Client: The target is ketopantoate hydroxymethyltransferase from Bacillaceae, possibly a single domain of it.

Target sequence: MDINKLATQLGISVPDINTIRQTVVTQAFENNIGVRALVLLSQYPFLIIGPIAEVVSDYLVIEAEITNITELDGEKFRVHIDDIEVFYIEKENRPIPDIRNGMND

Starting binder: SREEFAAELLEAARNGSALEVIKVAAKYGFNFVGTLSGKPPKKNSAFIISNDDDTLVVSFYDKDDNTLTEQTVVVEGDKIVVKSERTYDLNQ

Here is the predicted structure of the unmutated complex.
Amino acid sequence: MDINKLATQLGISVPDINTIRQTVVTQAFENNIGVRALVLLSQYPFLIIGPIAEVVSDYLVIEAEITNITELDGEKFRVHIDDIEVFYIEKENRPIPDIRNGMND
Amino acid sequence: SREEFAAELLEAARNGSALEVIKVAAKYGFNFVGTLSGKPPKKNSAFIISNDDDTLVVSFYDKDDNTLTEQTVVVEGDKIVVKSERTYDLNQ
């Protein structure tokens, strides 16, 4: 990560770590529309796996294929970028593992 | 097993500190982008932006000095070990 380059690209003279984090996370999702992602909202907690649908302002829209609350599978979720504690955007050589048994207690 | 990652991650989130969530994220190669305080970043808040190569980058911003410290860390057992560190003076 080149933090000085990010601050210059954002036009900020004193980088706010919240702004840097939000920009990096937002760009990661924006660059990968349609790719499967794993997203954890730790305060619930709530785990969502599914394709990235869009990024609008400060929100990720994700089409949940699998969640840790089965009744919510198949829904679209608008997730505030600041609420995301963990994410992983699926890579061809490292797919997101199947989580059905670990969540079906 | 593969199914166990979700249980580990959810348990860490329910009962653990940010460091426990970081350990699980590192184990499975996921990106941790939270803060060590569990609140929006302020002075000395840390977050990890990338975990693509089993390497974690933890950033600390010091508002009083206007400096950003970047640490490259690895998880060894139940502790975080700093492998390298660089501090940037953002006033320049």

Consultant: Every structure and binding outcome here is predicted from a modeled interface, not measured.

Client: The first step makes two replacements in the binder's loops, glycine 29 to alanine and proline 40 to glutamate. Gly29's backbone hydrogen-bonds to target Arg94, and Pro40 grazes target Asn18. How would they change the interaction?

Consultant: They are predicted to weaken it, and no reliable complex emerges. Both alter backbone flexibility, so either might distort its loop. The starting design remains the template, the best so far, on which each step builds.

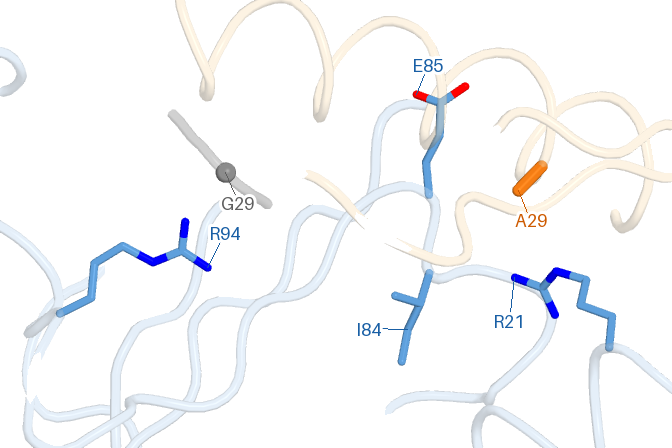
Glycine 29 to alanine near target Glu85 and Arg94, with the old side chain gray, the new one orange and target residues blue. Only one of the repeated predictions is pictured each time, with dashes for its possible hydrogen bonds; a bond that most other predictions lack is treated as absent in the text.

Client: How do phenylalanine 30 to tyrosine and phenylalanine 32 to isoleucine look? In this loop, Phe30 rests against target Leu38, Val86 and Tyr88, and Phe32 against target Glu85.

Consultant: Poor; predicted binding deteriorates, and the binder has no dependable placement. A hydroxyl may suit that greasy patch badly, or isoleucine may fail to replace a flat ring.

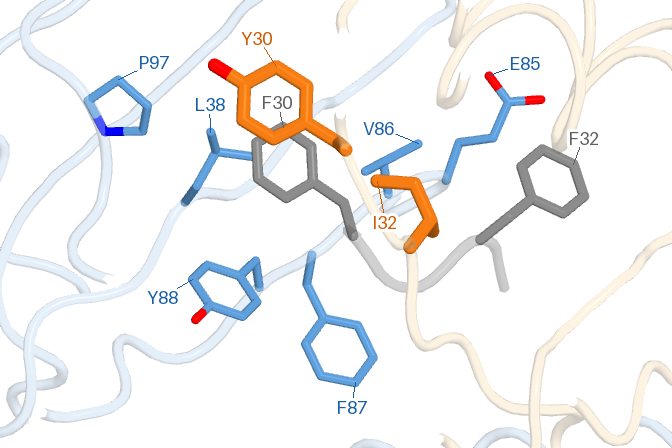
Phenylalanine 30 to tyrosine and phenylalanine 32 to isoleucine, with target Leu38, Glu85, Val86 and Tyr88.

Client: Would asparagine 31 to leucine with tyrosine 61 to lysine outcompete the template? Loop residue Asn31 pairs backbones with target Phe87, and strand residue Tyr61 touches target Ile17.

Consultant: No, it is expected to lose, and its docking is uncertain. Putting a charge beside the nonpolar target Ile17 could be costly, though Leu31 may contribute.

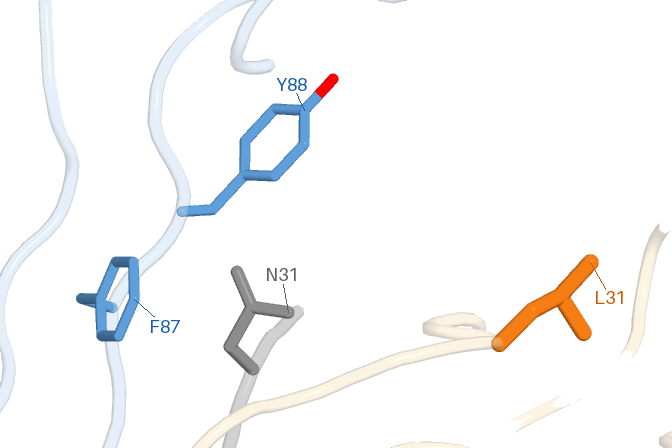
Asparagine 31 to leucine, with target Phe87 and Tyr88.

Client: How would glutamate 4 to proline, just before the first helix, and alanine 46 to serine, in the first strand, change things? Neither old residue keeps hold of the target.

Consultant: They would strengthen predicted binding, and both enter the template. The binder repositions, yet neither new residue makes a lasting contact. Proline might steady the start of the helix, but the contacts don't explain the gain.

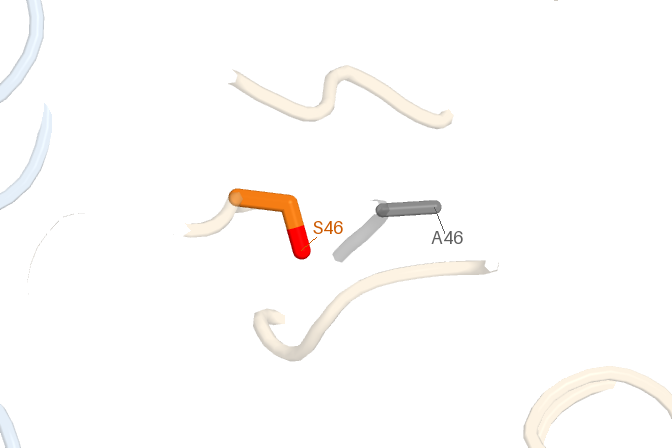
Alanine 46 to serine, with no target residue near enough to draw.

Client: How do leucine 9 to glutamine and lysine 42 to tyrosine look? Leu9, in the first helix, touches target Leu40, while loop residue Lys42 has no regular partner.

Consultant: Very promising: predicted binding improves greatly, and both are carried forward. Neither new side chain holds the target, but the binder resettles. Its Leu10 and Ala13 leave target Pro45, while its Phe32, Ser50 and Leu68 reach target Val86, Val24 and Ile20, respectively. The benefit may come from this new seating.

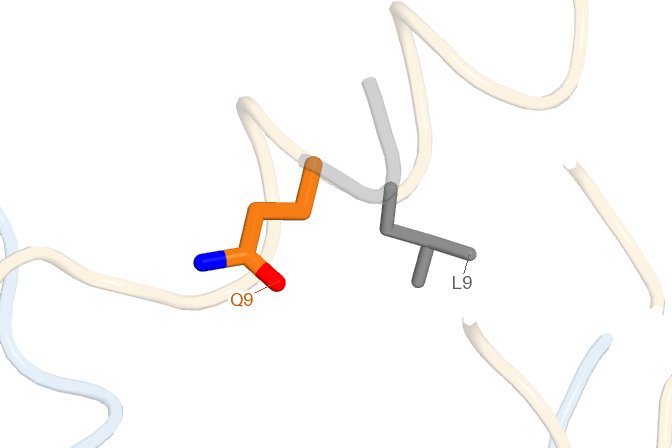
Leucine 9 to glutamine, with no target residue within drawing range.

Client: Would tyrosine 61 to phenylalanine with tyrosine 88 to phenylalanine beat that template? Both sit in strands, Tyr61 against target Ile17 and Tyr88 against target Ile3 and Val14.

Consultant: No, it would plausibly lose in the predictions. The rings keep target Ile17 and Ile3, but Phe88 leaves target Val14, and the binder moves, giving up contacts with target Arg21 and Val24. One or both hydroxyls may help position this face.

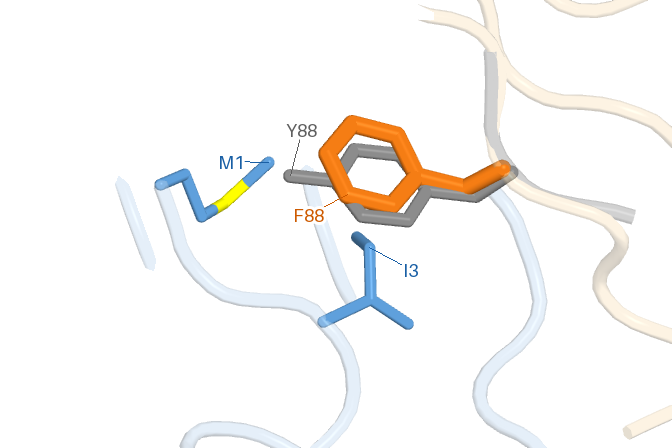
Tyrosine 88 to phenylalanine, with target Met1 and Ile3.

Client: How would glutamate 3 to serine, near the binder's start, and threonine 87 to histidine, in its fourth strand, affect the interaction? Neither has a stable contact.

Consultant: They likely wouldn't change predicted binding, so the template stays. Ser3 reaches target Pro97, and binder Arg14 and Thr35 engage target Glu85, while binder Ser50 leaves target Val24. More contacts need not mean a better interface.

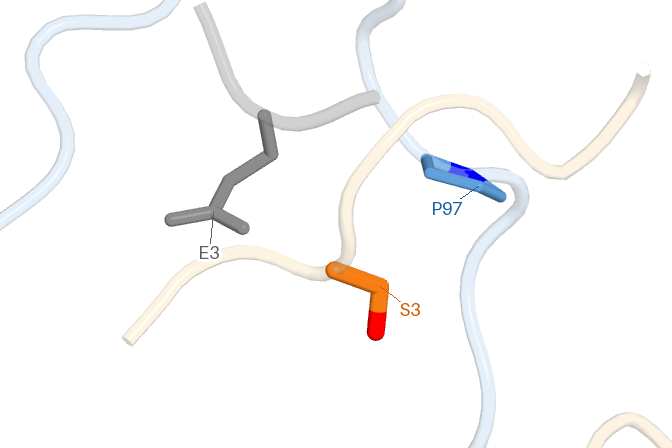
Glutamate 3 to serine, with target Pro97.

Client: How do leucine 10 to arginine and valine 33 to glycine look? Helical Leu10 brushes target Leu40 and Val86. Loop residue Val33 nestles among target Val25, Ile84 and Phe87 and pairs backbones with target Glu85.

Consultant: Very poor; predicted binding falls sharply, with no trustworthy complex. Glycine probably empties a hydrophobic pocket and loosens the loop, while arginine brings charge to a nonpolar surface. Either could be responsible.

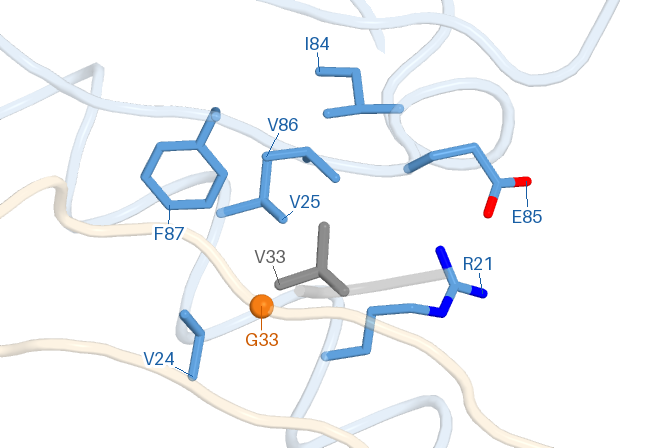
Valine 33 to glycine, with target Val25, Ile84, Glu85 and Phe87.

Client: Would arginine 2 to glutamate with phenylalanine 47 to threonine outcompete the template? Arg2 skims target Arg100, and Phe47, in the first strand, has no consistent target contact.

Consultant: No, it is predicted to lose. Neither new residue engages the target, and binder Ser50 slips off target Val24. Phe47 might support the binder's own fold, but the contacts leave the cause open.

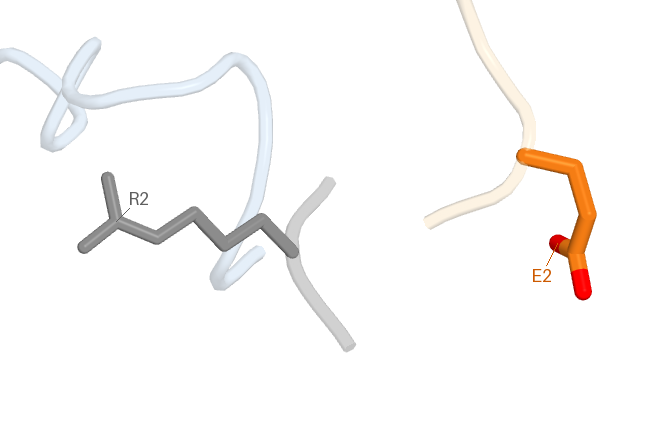
Arginine 2 to glutamate, with no target residue close enough to show.

Client: How would phenylalanine 30 to tyrosine and phenylalanine 60 to tyrosine change the interaction? Phe30 lies against target Val86 and Tyr88, and strand residue Phe60 only grazes target Ile17.

Consultant: They would weaken it, by prediction. Tyr30 keeps its partners and adds target Leu38, and Tyr60 stays marginal, but binder Ser50 and Leu68 lose target Val24 and Ile17. Neither hydroxyl finds a hydrogen bond on the target, so burying them may carry a cost.

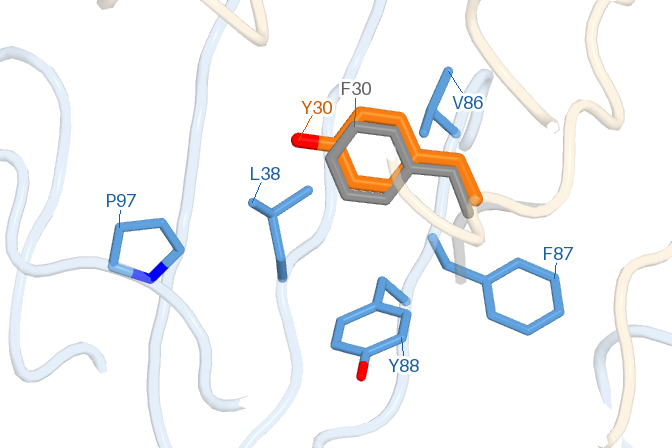
Phenylalanine 30 to tyrosine, with target Leu38, Val86 and Tyr88.

Client: How do proline 4 to lysine and tyrosine 61 to isoleucine look? Pro4 has no lasting contact, and Tyr61 leans on target Ile17.

Consultant: Poor; modeled binding deteriorates. Ile61 still meets target Ile17, but the binder moves, its Val33 leaves target Ile84, and its Gly34 loses the backbone bond to target Glu85. Merely touching that isoleucine may be insufficient, although losing the proline could also matter.

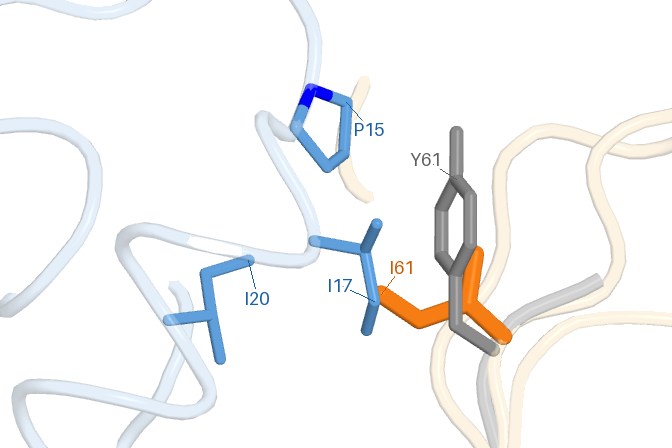
Tyrosine 61 to isoleucine, with target Pro15, Ile17 and Ile20.

Client: Would valine 33 to tryptophan with leucine 90 to phenylalanine outcompete the template? Val33 sits among target Val25, Ile84 and Phe87, and Leu90, near the binder's end, touches target Val14.

Consultant: No, it is expected to lose heavily, with no credible docking. Tryptophan is probably too large for the pocket. Together with the glycine variant, this suggests a narrow size preference, though neither was tested alone.

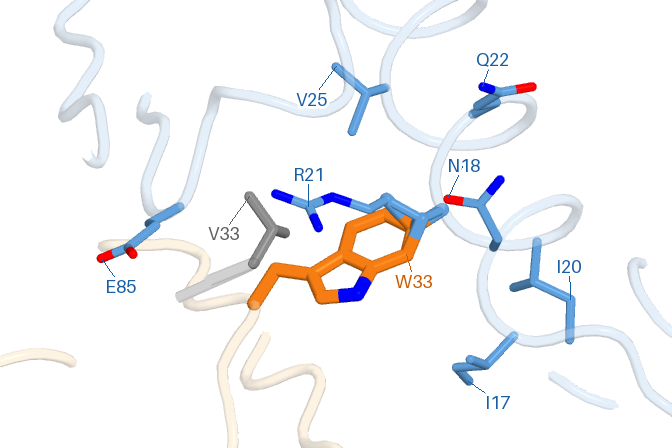
Valine 33 to tryptophan, with target Ile17, Arg21, Val25 and Glu85.

Client: How would phenylalanine 30 to tyrosine with glycine 34 to alanine change the interaction? Phe30 contacts target Val86 and Tyr88, and Gly34 bonds to the backbone of target Glu85.

Consultant: They would greatly weaken predicted binding. Tyr30 retains its neighbors, but Ala34 loses the backbone bond, and binder Val33 pulls away from target Val25 and Ile84. The other Tyr30 variants suffer less, which suggests there is little room for a methyl group at position 34.

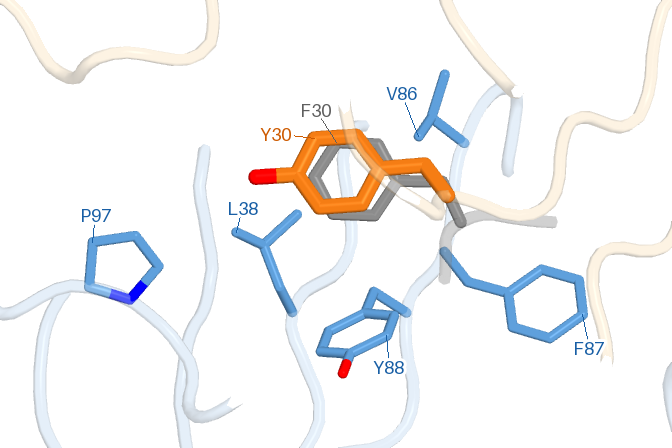
Phenylalanine 30 to tyrosine, with target Val86, Phe87 and Tyr88.

Client: How do asparagine 31 to glutamine and serine 50 to proline look? Asn31 hydrogen-bonds to target Phe87's backbone through both its backbone and side chain. Strand residue Ser50 touches target Val24.

Consultant: Poor; computed binding deteriorates. Gln31 keeps the backbone pairing but loses the side-chain bond, and Pro50 leaves target Val24. Glutamine may be too long, and proline may disrupt the strand. A new salt bridge from binder Asp52 to target Lys91 doesn't make up the difference.

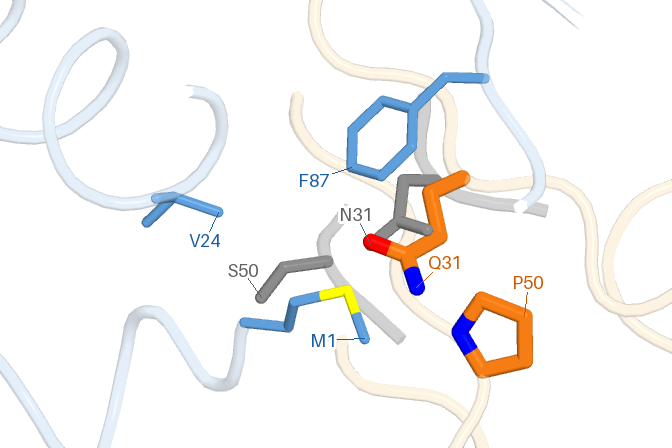
Asparagine 31 to glutamine and serine 50 to proline, with target Val24 and Phe87.

Client: Would serine 50 to threonine with serine 59 to leucine outcompete the template? Ser50 meets target Val24, while Ser59, in the second strand, only brushes target Ile17 and Ile20.

Consultant: Yes, it is predicted to win, and both join the template. Leu59 settles against both isoleucines, whereas Thr50 just grazes target Val24. Binder Ala6, Leu10 and Glu11 also gain target Ile99, Met103 and Pro45, respectively. Better hydrophobic cover of the target helix is a likely reason, though the replacements aren't separated.

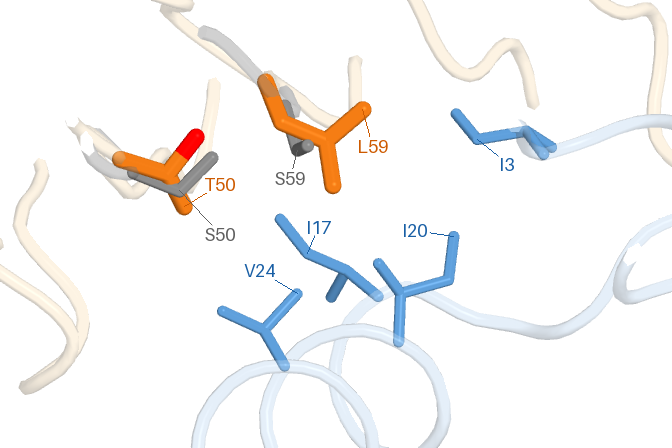
Serine 59 to leucine and serine 50 to threonine, with target Ile17, Ile20 and Val24.

Client: How would arginine 14 to lysine and aspartate 54 to threonine change the interaction? Helical Arg14 now touches target Val86 and forms a salt bridge with target Glu85. Loop residue Asp54 forms one with target Arg94.

Consultant: They would weaken it in the model. Both bridges vanish, and the binder's first helix loses contacts along the target's tail. Lysine keeps the charge but perhaps lacks arginine's reach, while threonine has no charge to offer.

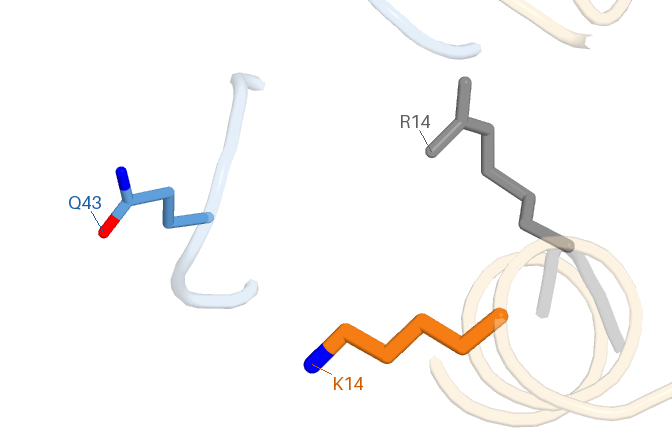
Arginine 14 to lysine, with target Gln43.

Client: How do arginine 2 to tyrosine and phenylalanine 32 to tyrosine look? Arg2 now bridges to target Asp73, bonds through its backbone to target Thr70, and lies against the like-charged target Arg100. Phe32 touches target Val86.

Consultant: Poor; predicted binding declines. Tyr32 gains a hydrogen bond to target Glu85, but Tyr2 trades its old partners for target Asn68, and binder Ala6 and Leu10 leave target Ile99 and Met103. The lost salt bridge and the helix's movement may outweigh the new bond.

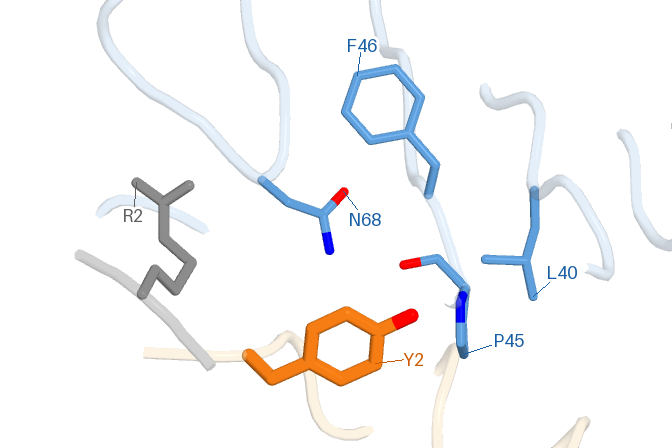
Arginine 2 to tyrosine, with target Leu40, Pro45 and Asn68.

Client: Would glutamine 9 to asparagine with leucine 59 to valine outcompete the template? Gln9 now hydrogen-bonds to target Met103's backbone, and Leu59 covers target Ile17 and Ile20.

Consultant: Plausibly not; the predictions look evenly matched, so the template stays. Asn9 loses its bond, and Val59 keeps only target Ile17. However, binder Leu68 takes over target Ile20 and binder Tyr88 bonds to target Asn4, which may compensate.

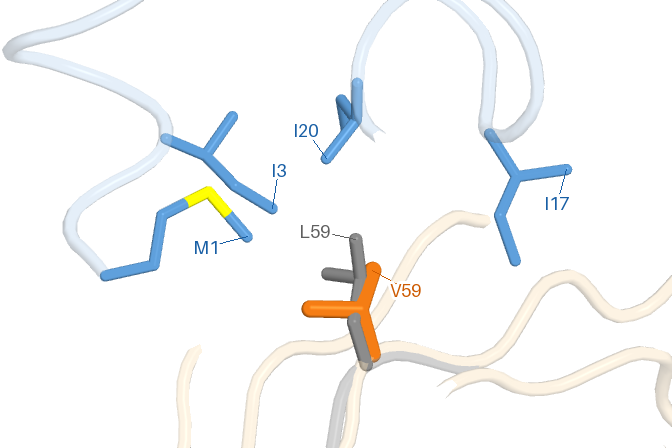
Leucine 59 to valine, with target Ile17 and Ile20.

Client: How would glutamate 11 to phenylalanine and tyrosine 28 to asparagine change the interaction? Helical Glu11 touches target Pro45, near the like-charged target Glu85. Tyr28, in the second helix, contacts target Pro97 and Met103 and bonds to the latter's backbone.

Consultant: They are predicted to weaken it severely, leaving no convincing complex. Removing a like charge might seem helpful, but phenylalanine could crowd the site, and asparagine probably cannot replace the ring against the target's tail.

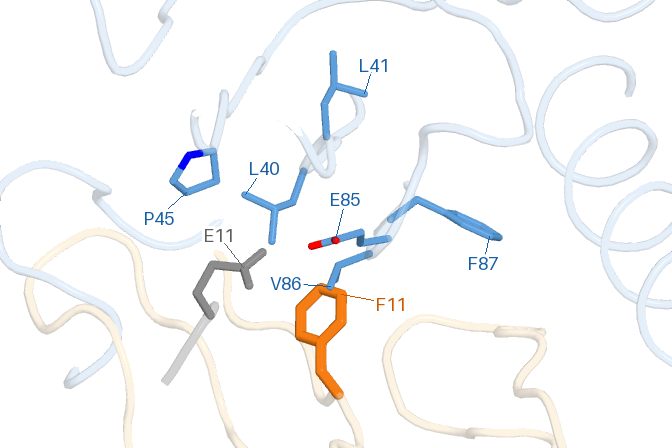
Glutamate 11 to phenylalanine, with target Leu40, Pro45 and Glu85.

Client: Which design is best overall?

Consultant: The template carrying Pro4, Gln9, Tyr42, Ser46, Thr50 and Leu59. It is predicted to bind far better than the start, with a confidently modeled interface.

Final sequence: SREPFAAEQLEAARNGSALEVIKVAAKYGFNFVGTLSGKPPYKNSSFIITNDDDTLVVLFYDKDDNTLTEQTVVVEGDKIVVKSERTYDLNQ

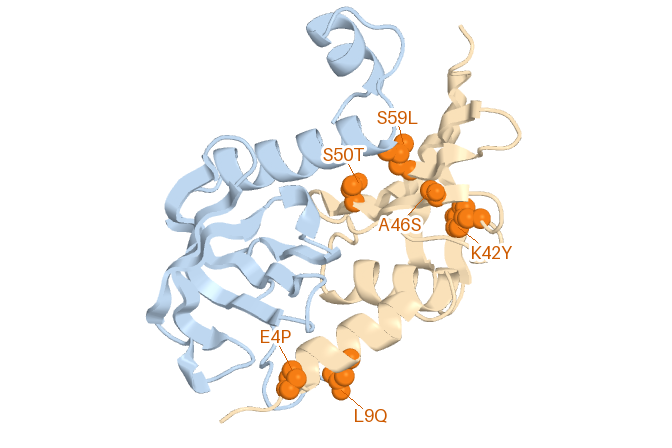
The final complex, with the target pale blue, the binder pale orange and side chains that differ from the start as orange spheres.

Client: What does this target want from a binder?

Consultant: The predictions favor a loop that pairs backbones with target Glu85 and Phe87, with asparagine at binder position 31, compact valine at 33 and glycine at 34. They favor phenylalanines at 30 and 32 against target Val86, with Tyr28 nearby on target Pro97 and Met103.

On the target's face formed by Ile3, Val14, Ile17 and Ile20, they favor nonpolar cover: leucine at binder position 59, or possibly valine, and tyrosine rings at 61 and 88. Around the edges, they favor binder Arg2, Arg14 and Asp54 opposite target Asp73, Glu85 and Arg94, respectively.

They disfavor shrinking or enlarging binder Val33, adding a side chain at 34 or a hydroxyl at 30, putting charge against nonpolar patches, and giving up those salt bridges. Because every step pairs two replacements, these preferences remain inferences.